# A nanobody against a PqqD family protein, swap by swap

An arginine stood out on one helix of the target, a PqqD family protein from an Ignavibacteria bacterium, its positive charge set among phenylalanines and near a pair of aspartates. Together with a neighbouring strand, this helix formed the site for a nanobody binder. All complexes described here were modelled, and the binding outcomes were predicted from them rather than measured.

Target sequence: MKLQKNLALSESGFAFHSSTGDTFLLNDTGNFILHLIQSGNNEAEILNSVIEEFDVEKNIAEKDLIDFISRIKNFNLIEAE

Starting nanobody: QVQLVESGGGLVQAGGSLRLSCAASGFSFPVWRMEWYRQAPGKEREGLASIESDGHGTRYADSVKGRFTISRDNAKNTVYLQMNSLKPEDTAVYYCNVLAELSRGIYLIYWGQGTQVTVSA

Modelled complex:
């Protein structure tokens, strides 16, 4: 799973898509996940990191992560497989 | 396509007042937050005021607090900036932006092209 090649991330939660000119703002959890994807983490590694960082129950975190990944695919923030 | 149209800028004497408007259109998403910024020549763009979608949760920069008032008309997707007690240092191009909520926790940001405000001594 990879970020779109034209997507630039900031540490403050902004994501800039240079090919469209769109600027996205994400909450803390979304920003955390995007940076993990940028670092080359797979979905299982991302789930474990989210549970640890935000102290969230595993089943809730897993459902939220699956939903979040689906949403960022729809908004063209990650590459289609 | 998204459009932001600022209006109400112009030349005014110090101590005077202006009311800026920014009409937002072309969204298929709810407008979550609208904000005003300004940029004077040779300076960085400065955030001035923001207002949340429900008309509450206004915030102001210290440089304008007590003199400027942000408000919005959700029926028109329009934000206003009432500017009172204007000073020459308020001279700048004034920009609005809109945060459109795509999904909970994910927003798009759009900017207007700006309107010039000039305050003469």
């Amino acid at each position: 799973m990879k970020l779109q090649k034209n997507l630039a991330l900031s540490e403050s939660g902004f994501a800039f898509h240079s090919s469209t000119g769109d600027t996205f703002l994400l909450n803390d959890t979304g920003n955390f996940i995007l940076h993990l994807i940028q670092s080359g983490n797979n979905e299982a590694e991302i789930l474990n990191s989210v549970i640890e960082e935000f102290d969230v129950e595993k089943n809730i975190a897993e459902k939220d992560l699956i939903d979040f990944i689906s949403r960022i695919k729809n908004f063209n923030l990650i590459e289609a497989e | 396509q998204v459009q932001l149209v600022e209006s109400g800028g112009g030349l005014v004497q110090a101590g005077g007042s202006l009311r800026l408007s920014c009409a937002a259109s072309g969204f298929s998403f709810p407008v979550w937050r609208m904000e005003w910024y300004r940029q004077a020549p040779g300076k960085e763009r400065e955030g001035l005021a923001s207002i949340e979608s429900d008309g509450h949760g206004t915030r102001y920069a210290d440089s304008v607090k007590g003199r400027f008032t942000i408000s919005r008309d959700n029926a028109k997707n329009t934000v206003y900036l009432q500017m009172n007690s204007l000073k020459p240092e308020d001279t700048a191009v004034y920009y609005c932006n809109v945060l459109a909520e795509l999904s909970r926790g994910i927003y798009l940001i759009y900017w207007g092209q700006g309107t010039q405000v000039t305050v003469s001594a």

Residues are numbered sequentially along each chain, not by an antibody scheme. At the start, the binder gripped through its CDR3 loop. Its Tyr107 and Ile109 formed backbone hydrogen bonds with the target's strand at Leu25 and Thr23, while its Leu102, Ile106 and Leu108 lay against a largely hydrophobic surface that included the target's Phe24 and Phe75. Its Ser103 and Arg104 hydrogen-bonded to that arginine, Arg71.

Each round altered the best design so far, called the template, and was compared with it. Every swap names a binder position.

## Round 1: I106L

Predicted affinity following I106L turned out higher. Ile106 had touched the target's Leu26, Phe68, Arg71 and Phe75, whereas leucine settled against Phe24 and Leu26. The binder's Phe29, in CDR1, gained contact with Phe75, although its Ser103 and Arg104 lost their hydrogen bonds to Arg71. Leucine branches farther from the backbone than isoleucine, and that shape may have fitted better beside the strand. This variant became the template.

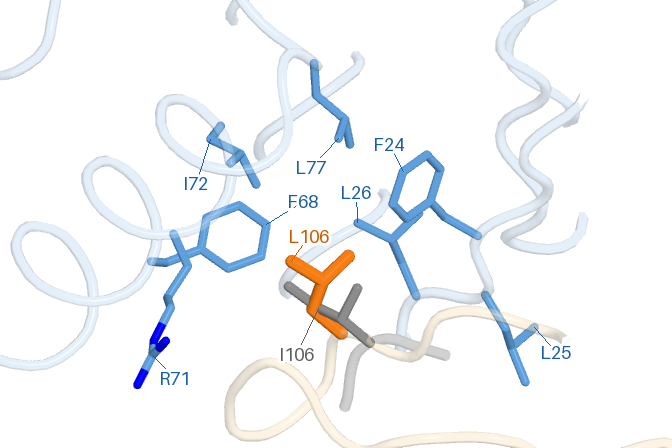
I106L near the target's Phe24, Leu26, Phe68 and Arg71, with the old side chain gray, the new one orange and target residues blue. The close-ups each come from a single predicted structure, whose polar contacts are dashed; some don't hold up in repeat predictions, and the text doesn't count them.

## Round 2: L102I/S103Y/Y107V

The binder carrying L102I/S103Y/Y107V was predicted to underperform the template by a wide margin. In the template, Leu102 had covered the target's Phe24 and Phe75, Ser103 had rested on Arg71, and Tyr107 had lain along Leu25. The variant could not be placed reliably, so there were no new contacts to compare and no single swap to blame. The template stayed.

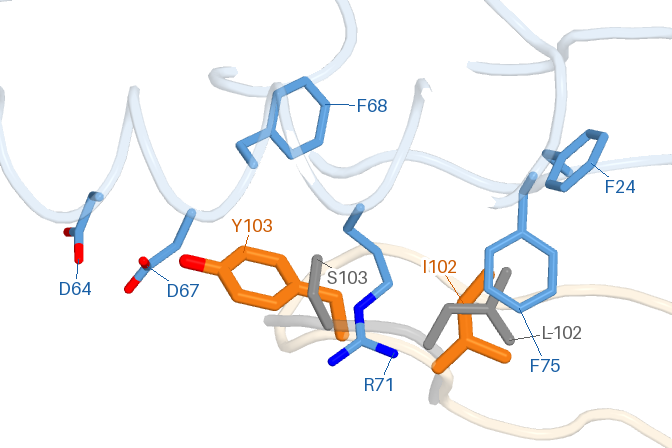
L102I and S103Y beside the target's Phe24, Asp67, Arg71 and Phe75.

## Round 3: G105L/L108I

Modelled engagement of the target by the G105L/L108I variant intensified. Gly105 had offered only a backbone hydrogen bond to the target's Asn27. Leucine kept it and added packing against Asn27, Thr29, Gly30, Asp64 and Phe68, plausibly filling space that glycine left empty. Ile108 retained contact with the target's Asp22 and Phe24 and also reached Phe75, while the binder's Arg104 gained a backbone hydrogen bond to Asn27. Either swap could have contributed, and both entered the template.

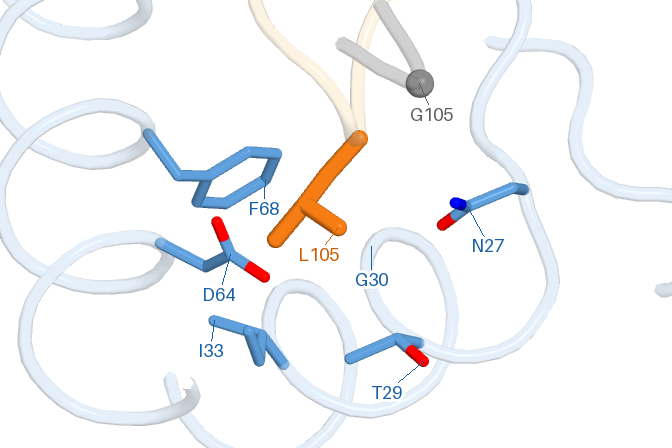
G105L among the target's Asn27, Thr29, Gly30, Asp64 and Phe68.

## Round 4: F29M

The computed result for F29M was essentially unaltered binding. The binder's Phe29 had leaned on the target's Arg71 and Phe75, while methionine only grazed Phe75. Since that contact could be given up so cheaply, the ring probably contributed little. The template kept Phe29.

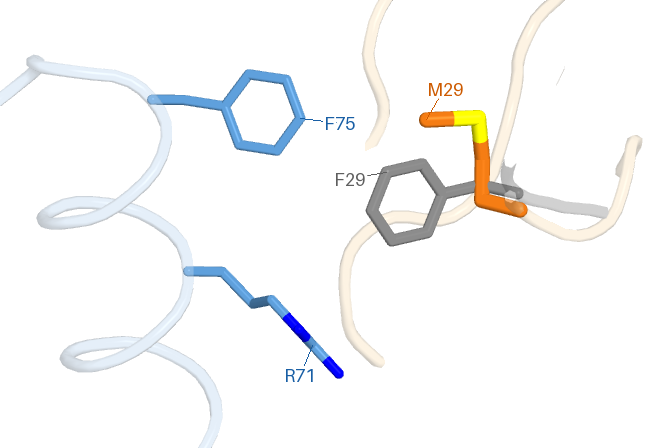
F29M next to the target's Arg71 and Phe75.

## Round 5: L105Y

With L105Y, the binder's predicted affinity held roughly steady. Tyrosine preserved leucine's contacts and extended to the target's Ile33. Elsewhere, the binder gained some packing on the target's Leu25 and Phe24 and lost some on Arg71 and Asp22. The space evidently accepted a ring without rewarding the extra size, and Leu105 remained.

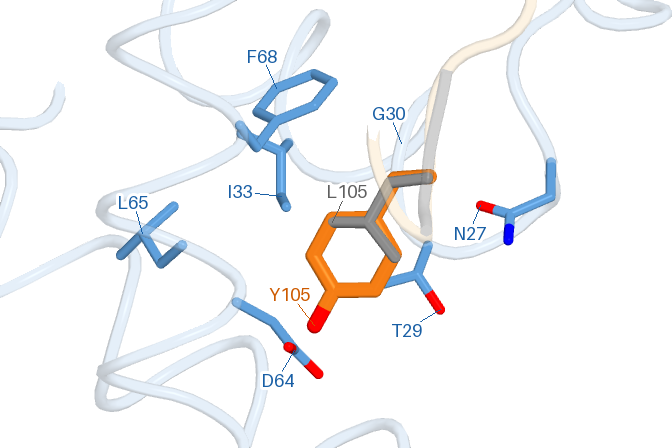
L105Y near the target's Asn27, Gly30, Ile33 and Phe68.

## Round 6: L102Y/R104T

Judged against the template, L102Y/R104T conferred greatly diminished predicted binding. Leu102 had nestled against the target's Phe24, Arg71 and Phe75, and Arg104 had formed a salt bridge with Asp64. No dependable model of the new complex emerged. A bulky, polar-tipped ring and a lost charge pair were both plausible causes, and neither swap was kept.

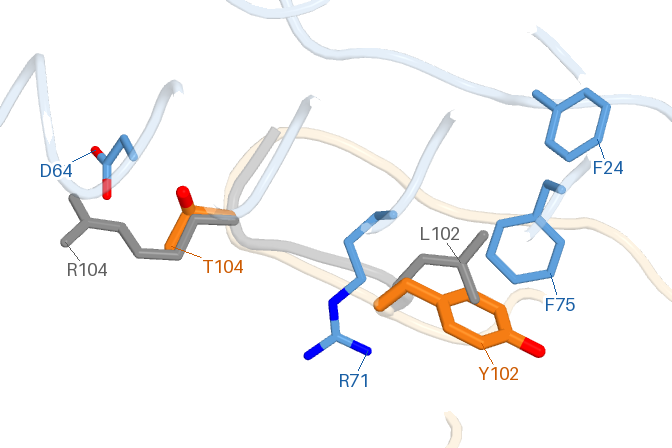
L102Y and R104T with the target's Phe24, Asp64, Arg71 and Phe75.

## Round 7: S103R

Predicted affinity following S103R turned out far lower. Ser103 had only brushed the target's Asp67, Phe68 and Arg71, yet arginine here left the binder without a trustworthy placement. Its long, positive side chain may have crowded the helix or been repelled by Arg71. Light contact did not necessarily mean spare room, and the swap was dropped.

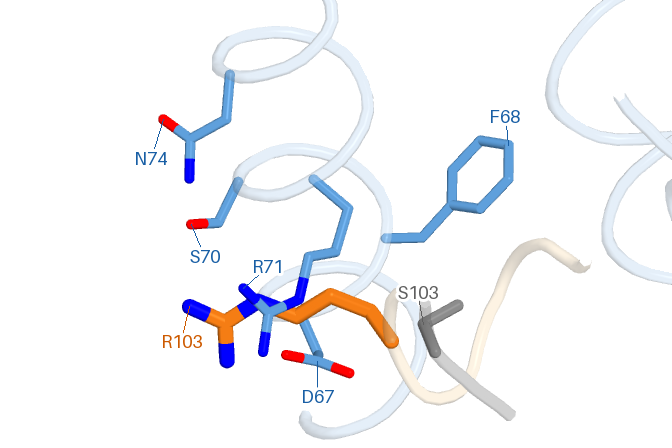
S103R, laid onto the earlier design's pose, near the target's Asp67, Phe68 and Arg71.

## Round 8: S103T/L105G/I108P

Carrying S103T/L105G/I108P, the binder fell far short of the template in predicted binding. It shifted on the target, bringing Thr103 against the target's Val56. Gly105 gave up leucine's packing and its backbone bond to Asn27, and Pro108 touched only Phe75. The binder's Leu102 also left Phe24. Losing a side chain at 105 while putting proline, a poor strand former, at 108 could have unseated the loop. The template was unchanged.

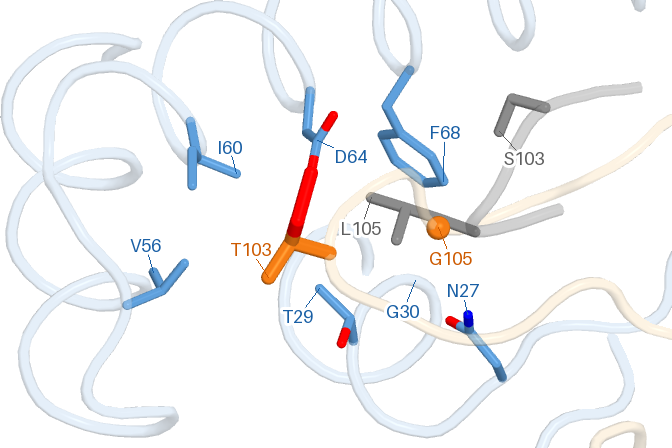
L105G and S103T with the target's Asn27, Gly30, Val56 and Phe68.

## Round 9: S103T/Y107D

Modelled engagement by the S103T/Y107D variant waned sharply. Thr103 packed on the target's Asp67 and Arg71, which serine had scarcely reached. Asp107 kept tyrosine's backbone bond to Leu25, but the binder's Ile109 lost the target's Phe14. These small changes hardly explained so large a drop, though aspartate's charge and weak strand preference may have suited this hydrophobic edge poorly. The pair was set aside.

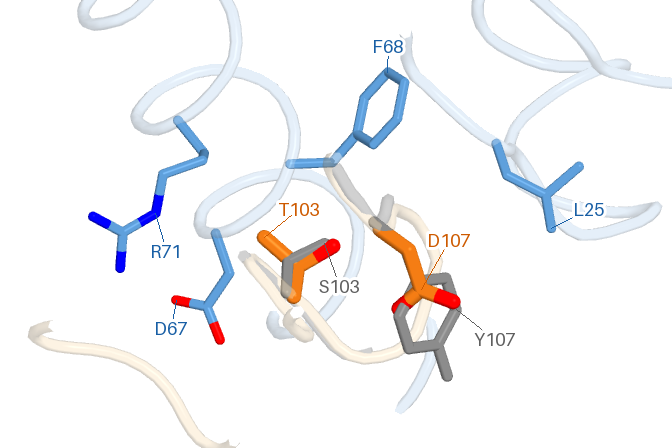
S103T and Y107D near the target's Leu25, Asp67 and Arg71.

## Round 10: F29D/D54S/S103T

For F29D/D54S/S103T, the computation gave tighter binding. The binder's Asp29 replaced the ring's packing with a salt bridge to the target's Arg71, and Thr103, with a methyl group more than serine, again rested on Asp67 and Arg71. Position 54, in CDR2, had no lasting target contact before or after. The binder's Ile108 let go of Asp22, and its Ile109 of Leu25.

The gain could not be assigned to one swap, but threonine's presence here made Y107D the likelier cause of the previous round's drop. All three swaps joined the template.

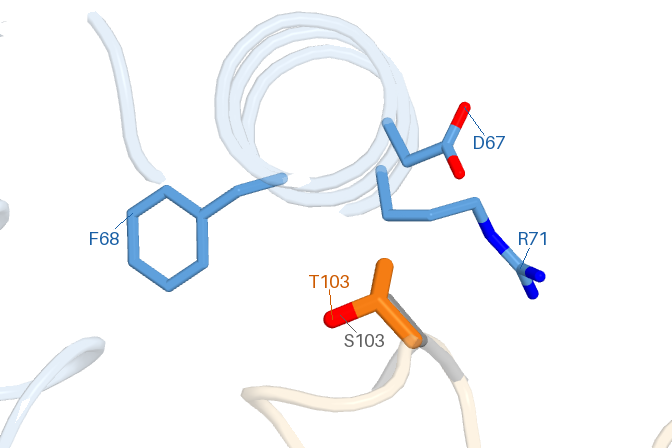
S103T beside the target's Asp67, Phe68 and Arg71.

## Round 11: L99F

When the binder was modified through L99F, its predicted affinity stayed about level. Leu99 had hardly met the target's Leu25, and phenylalanine packed against it. This added contact, apparently at the margin of the interface, brought no clear benefit, so Leu99 stayed.

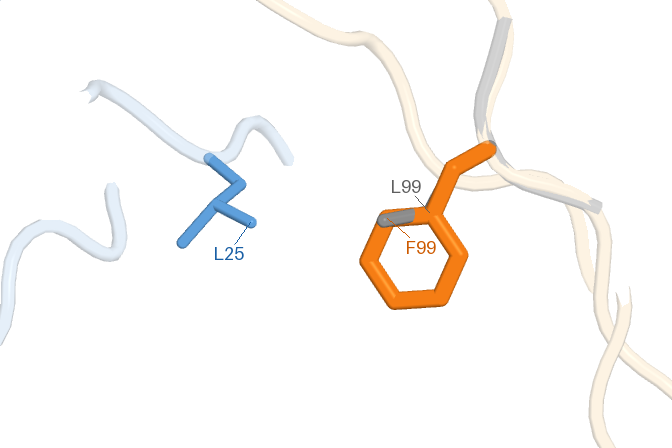
L99F next to the target's Leu25.

## Round 12: R104T/L106M/I109T

Relative to the template, R104T/L106M/I109T conferred weaker predicted binding. Thr104 kept the backbone bond to the target's Asn27 but lost the salt bridge with Asp64. Thr109 likewise kept its backbone bond to Thr23 but no longer packed on Phe14 or Thr23. Met106 held leucine's contacts with Phe24, Leu26 and Phe68 and added Ile72. The side-chain losses probably outweighed that addition, and none of the swaps was adopted.

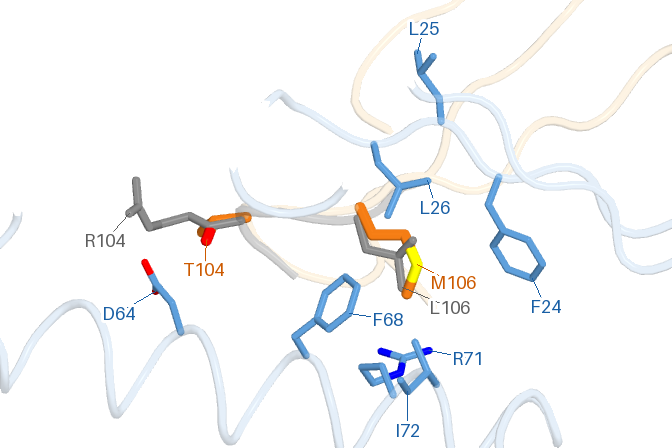
L106M and R104T with the target's Phe24, Leu26, Asp64 and Ile72.

## Round 13: T103Q/R104L/L105F

Affinity following T103Q/R104L/L105F was predicted to be much lower. The swaps lengthened the residue beside the target's Asp67 and Arg71, removed the charge facing Asp64, and enlarged the residue over Gly30. The model gave no credible arrangement to inspect. Because tyrosine had been tolerated at 105, suspicion fell more on the other two positions. The template stood.

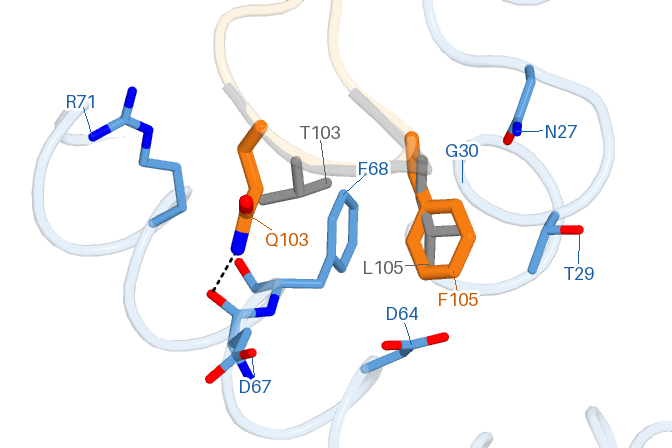
L105F and T103Q near the target's Gly30, Asp67, Phe68 and Arg71.

## Round 14: L102F

The binder bearing L102F underperformed the template in predicted binding. Phenylalanine preserved leucine's contacts with the target's Arg71 and Phe75, including the backbone bond to Arg71, but lost Phe24. New packing by the binder's Arg104 and Ile109 did not compensate. Leucine's compact, forked shape seemed better suited to touching both target rings at once, and it was retained.

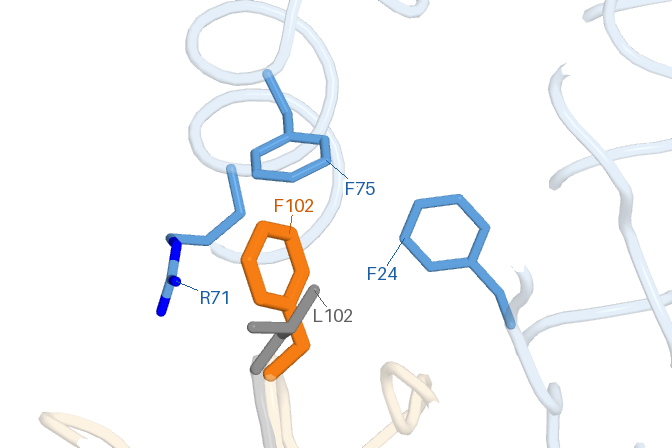
L102F among the target's Phe24, Arg71 and Phe75.

## Round 15: L106F

Modelled engagement by the L106F variant persisted largely unchanged. The ring kept leucine's contacts with the target's Phe24, Leu26 and Phe68 and reached Arg71 and Ile72 as well. The binder's Ile109 picked up Leu25, while its Leu105 stopped packing on Asn27. As at 105, a larger hydrophobic residue fitted without an evident advantage, and the template kept Leu106.

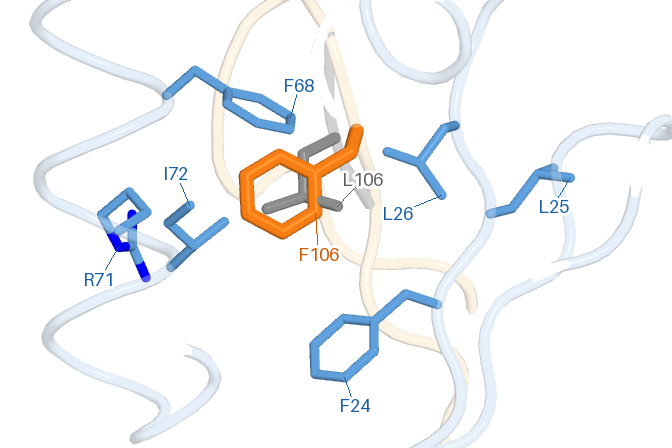
L106F among the target's Phe24, Leu26, Phe68, Arg71 and Ile72.

## Round 16: R104T/Y107E/I109A

Much weaker binding was computed for R104T/Y107E/I109A. Thr104 made a hydrogen bond to the target's Asp64 in place of the salt bridge, Ala109 still touched Thr23 but fell short of Phe14, and Glu107 placed an acid beside Leu25. All three retained their backbone bonds, which suggested that those bonds alone could not make up for less suitable side chains. The variant was discarded.

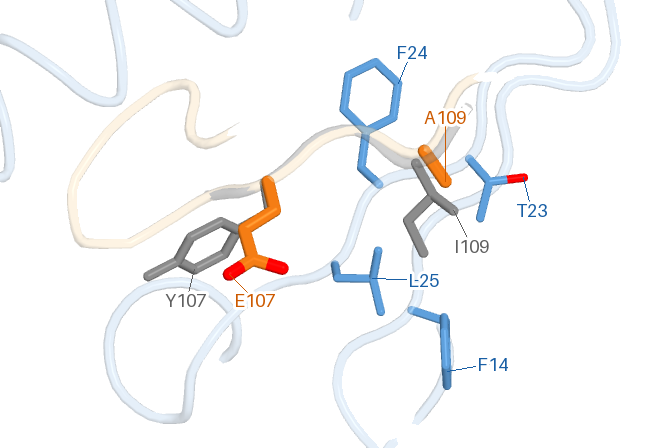
I109A and Y107E along the target's Phe14, Thr23, Phe24 and Leu25.

## Round 17: D29N/I108L

With D29N/I108L in place, predicted affinity fell. The binder's Asn29 made a neutral hydrogen bond to the target's Arg71 where aspartate had made a salt bridge. Leu108 kept Phe24 and Phe75 and added Asp22, and the binder's Ile109 gained packing along the strand. With packing preserved, the missing charge was the readier explanation, though it was not isolated. Asp29 and Ile108 remained.

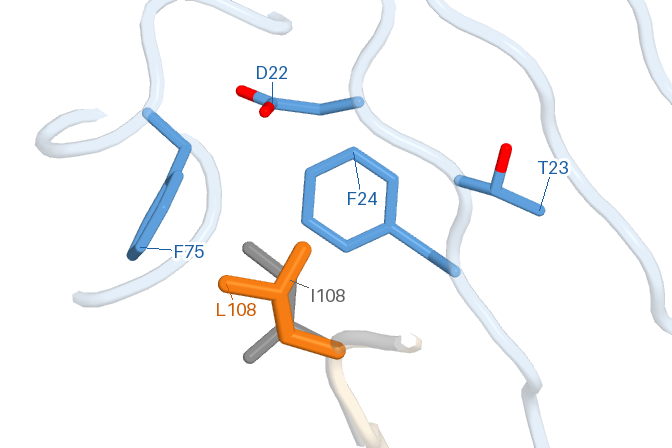
I108L beside the target's Asp22, Phe24 and Phe75.

## Round 18: D29R

Compared with the template, D29R conferred diminished predicted binding. The salt bridge to the target's Arg71 gave way to two positive charges close together, and the binder's Leu102 lost its backbone bond to Arg71. Added packing by its Leu106 and Ile109 did not offset this. The single swap supported a preference for negative over positive charge here, and Asp29 stayed.

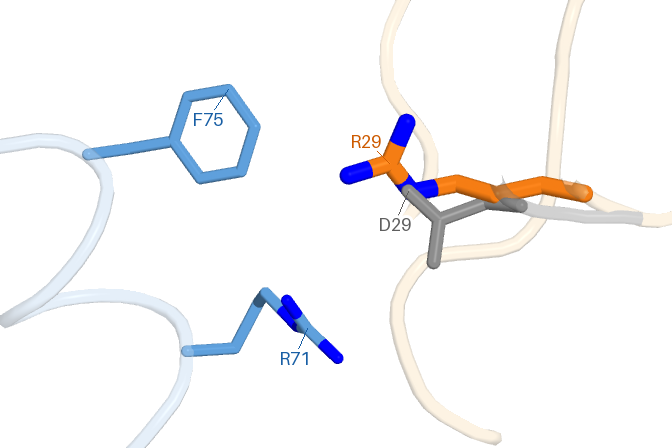
D29R near the target's Arg71 and Phe75.

## The resulting design

The best design overall was the template from round 10, which differed from the start by F29D/D54S/S103T/G105L/I106L/L108I. It was predicted to bind far better than the starting nanobody, and its interface was modelled with confidence.

Final nanobody: QVQLVESGGGLVQAGGSLRLSCAASGFSDPVWRMEWYRQAPGKEREGLASIESSGHGTRYADSVKGRFTISRDNAKNTVYLQMNSLKPEDTAVYYCNVLAELTRLLYIIYWGQGTQVTVSA

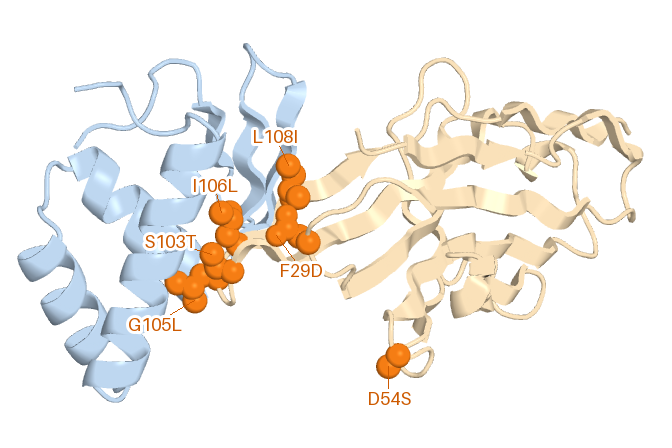
The whole final complex, with the target pale blue, the binder pale orange and side chains that differ from the start as orange spheres.

## What this target wanted from a binder

The predictions favored a CDR3 held by backbone bonds to the target's Thr23, Leu25 and Asn27, with hydrophobic side chains covering the surface between strand and helix. On the binder, that meant leucine at 102 spanning the target's Phe24 and Phe75, leucine at 105 over Gly30 and Phe68, and leucine at 106 against Phe24 and Leu26. Isoleucine served at 108, on Phe24 and Phe75, and at 109, on Phe14. Rings were tolerated without gain at 99, 105 and 106, but phenylalanine was unfavorable at 102.

Around that core, the models favored complementary charges, with the binder's Asp29 facing the target's Arg71 and its Arg104 facing Asp64. Position 103 accommodated small serine or threonine side chains, and 107 fared best as tyrosine.

The clearest things to avoid were arginine at 29 or 103 and a ring at 102. Losing Arg104, placing an acid at 107, shrinking Ile109, and using glycine at 105 with proline at 108 also accompanied weaker predicted binding, although each was seen only alongside other swaps.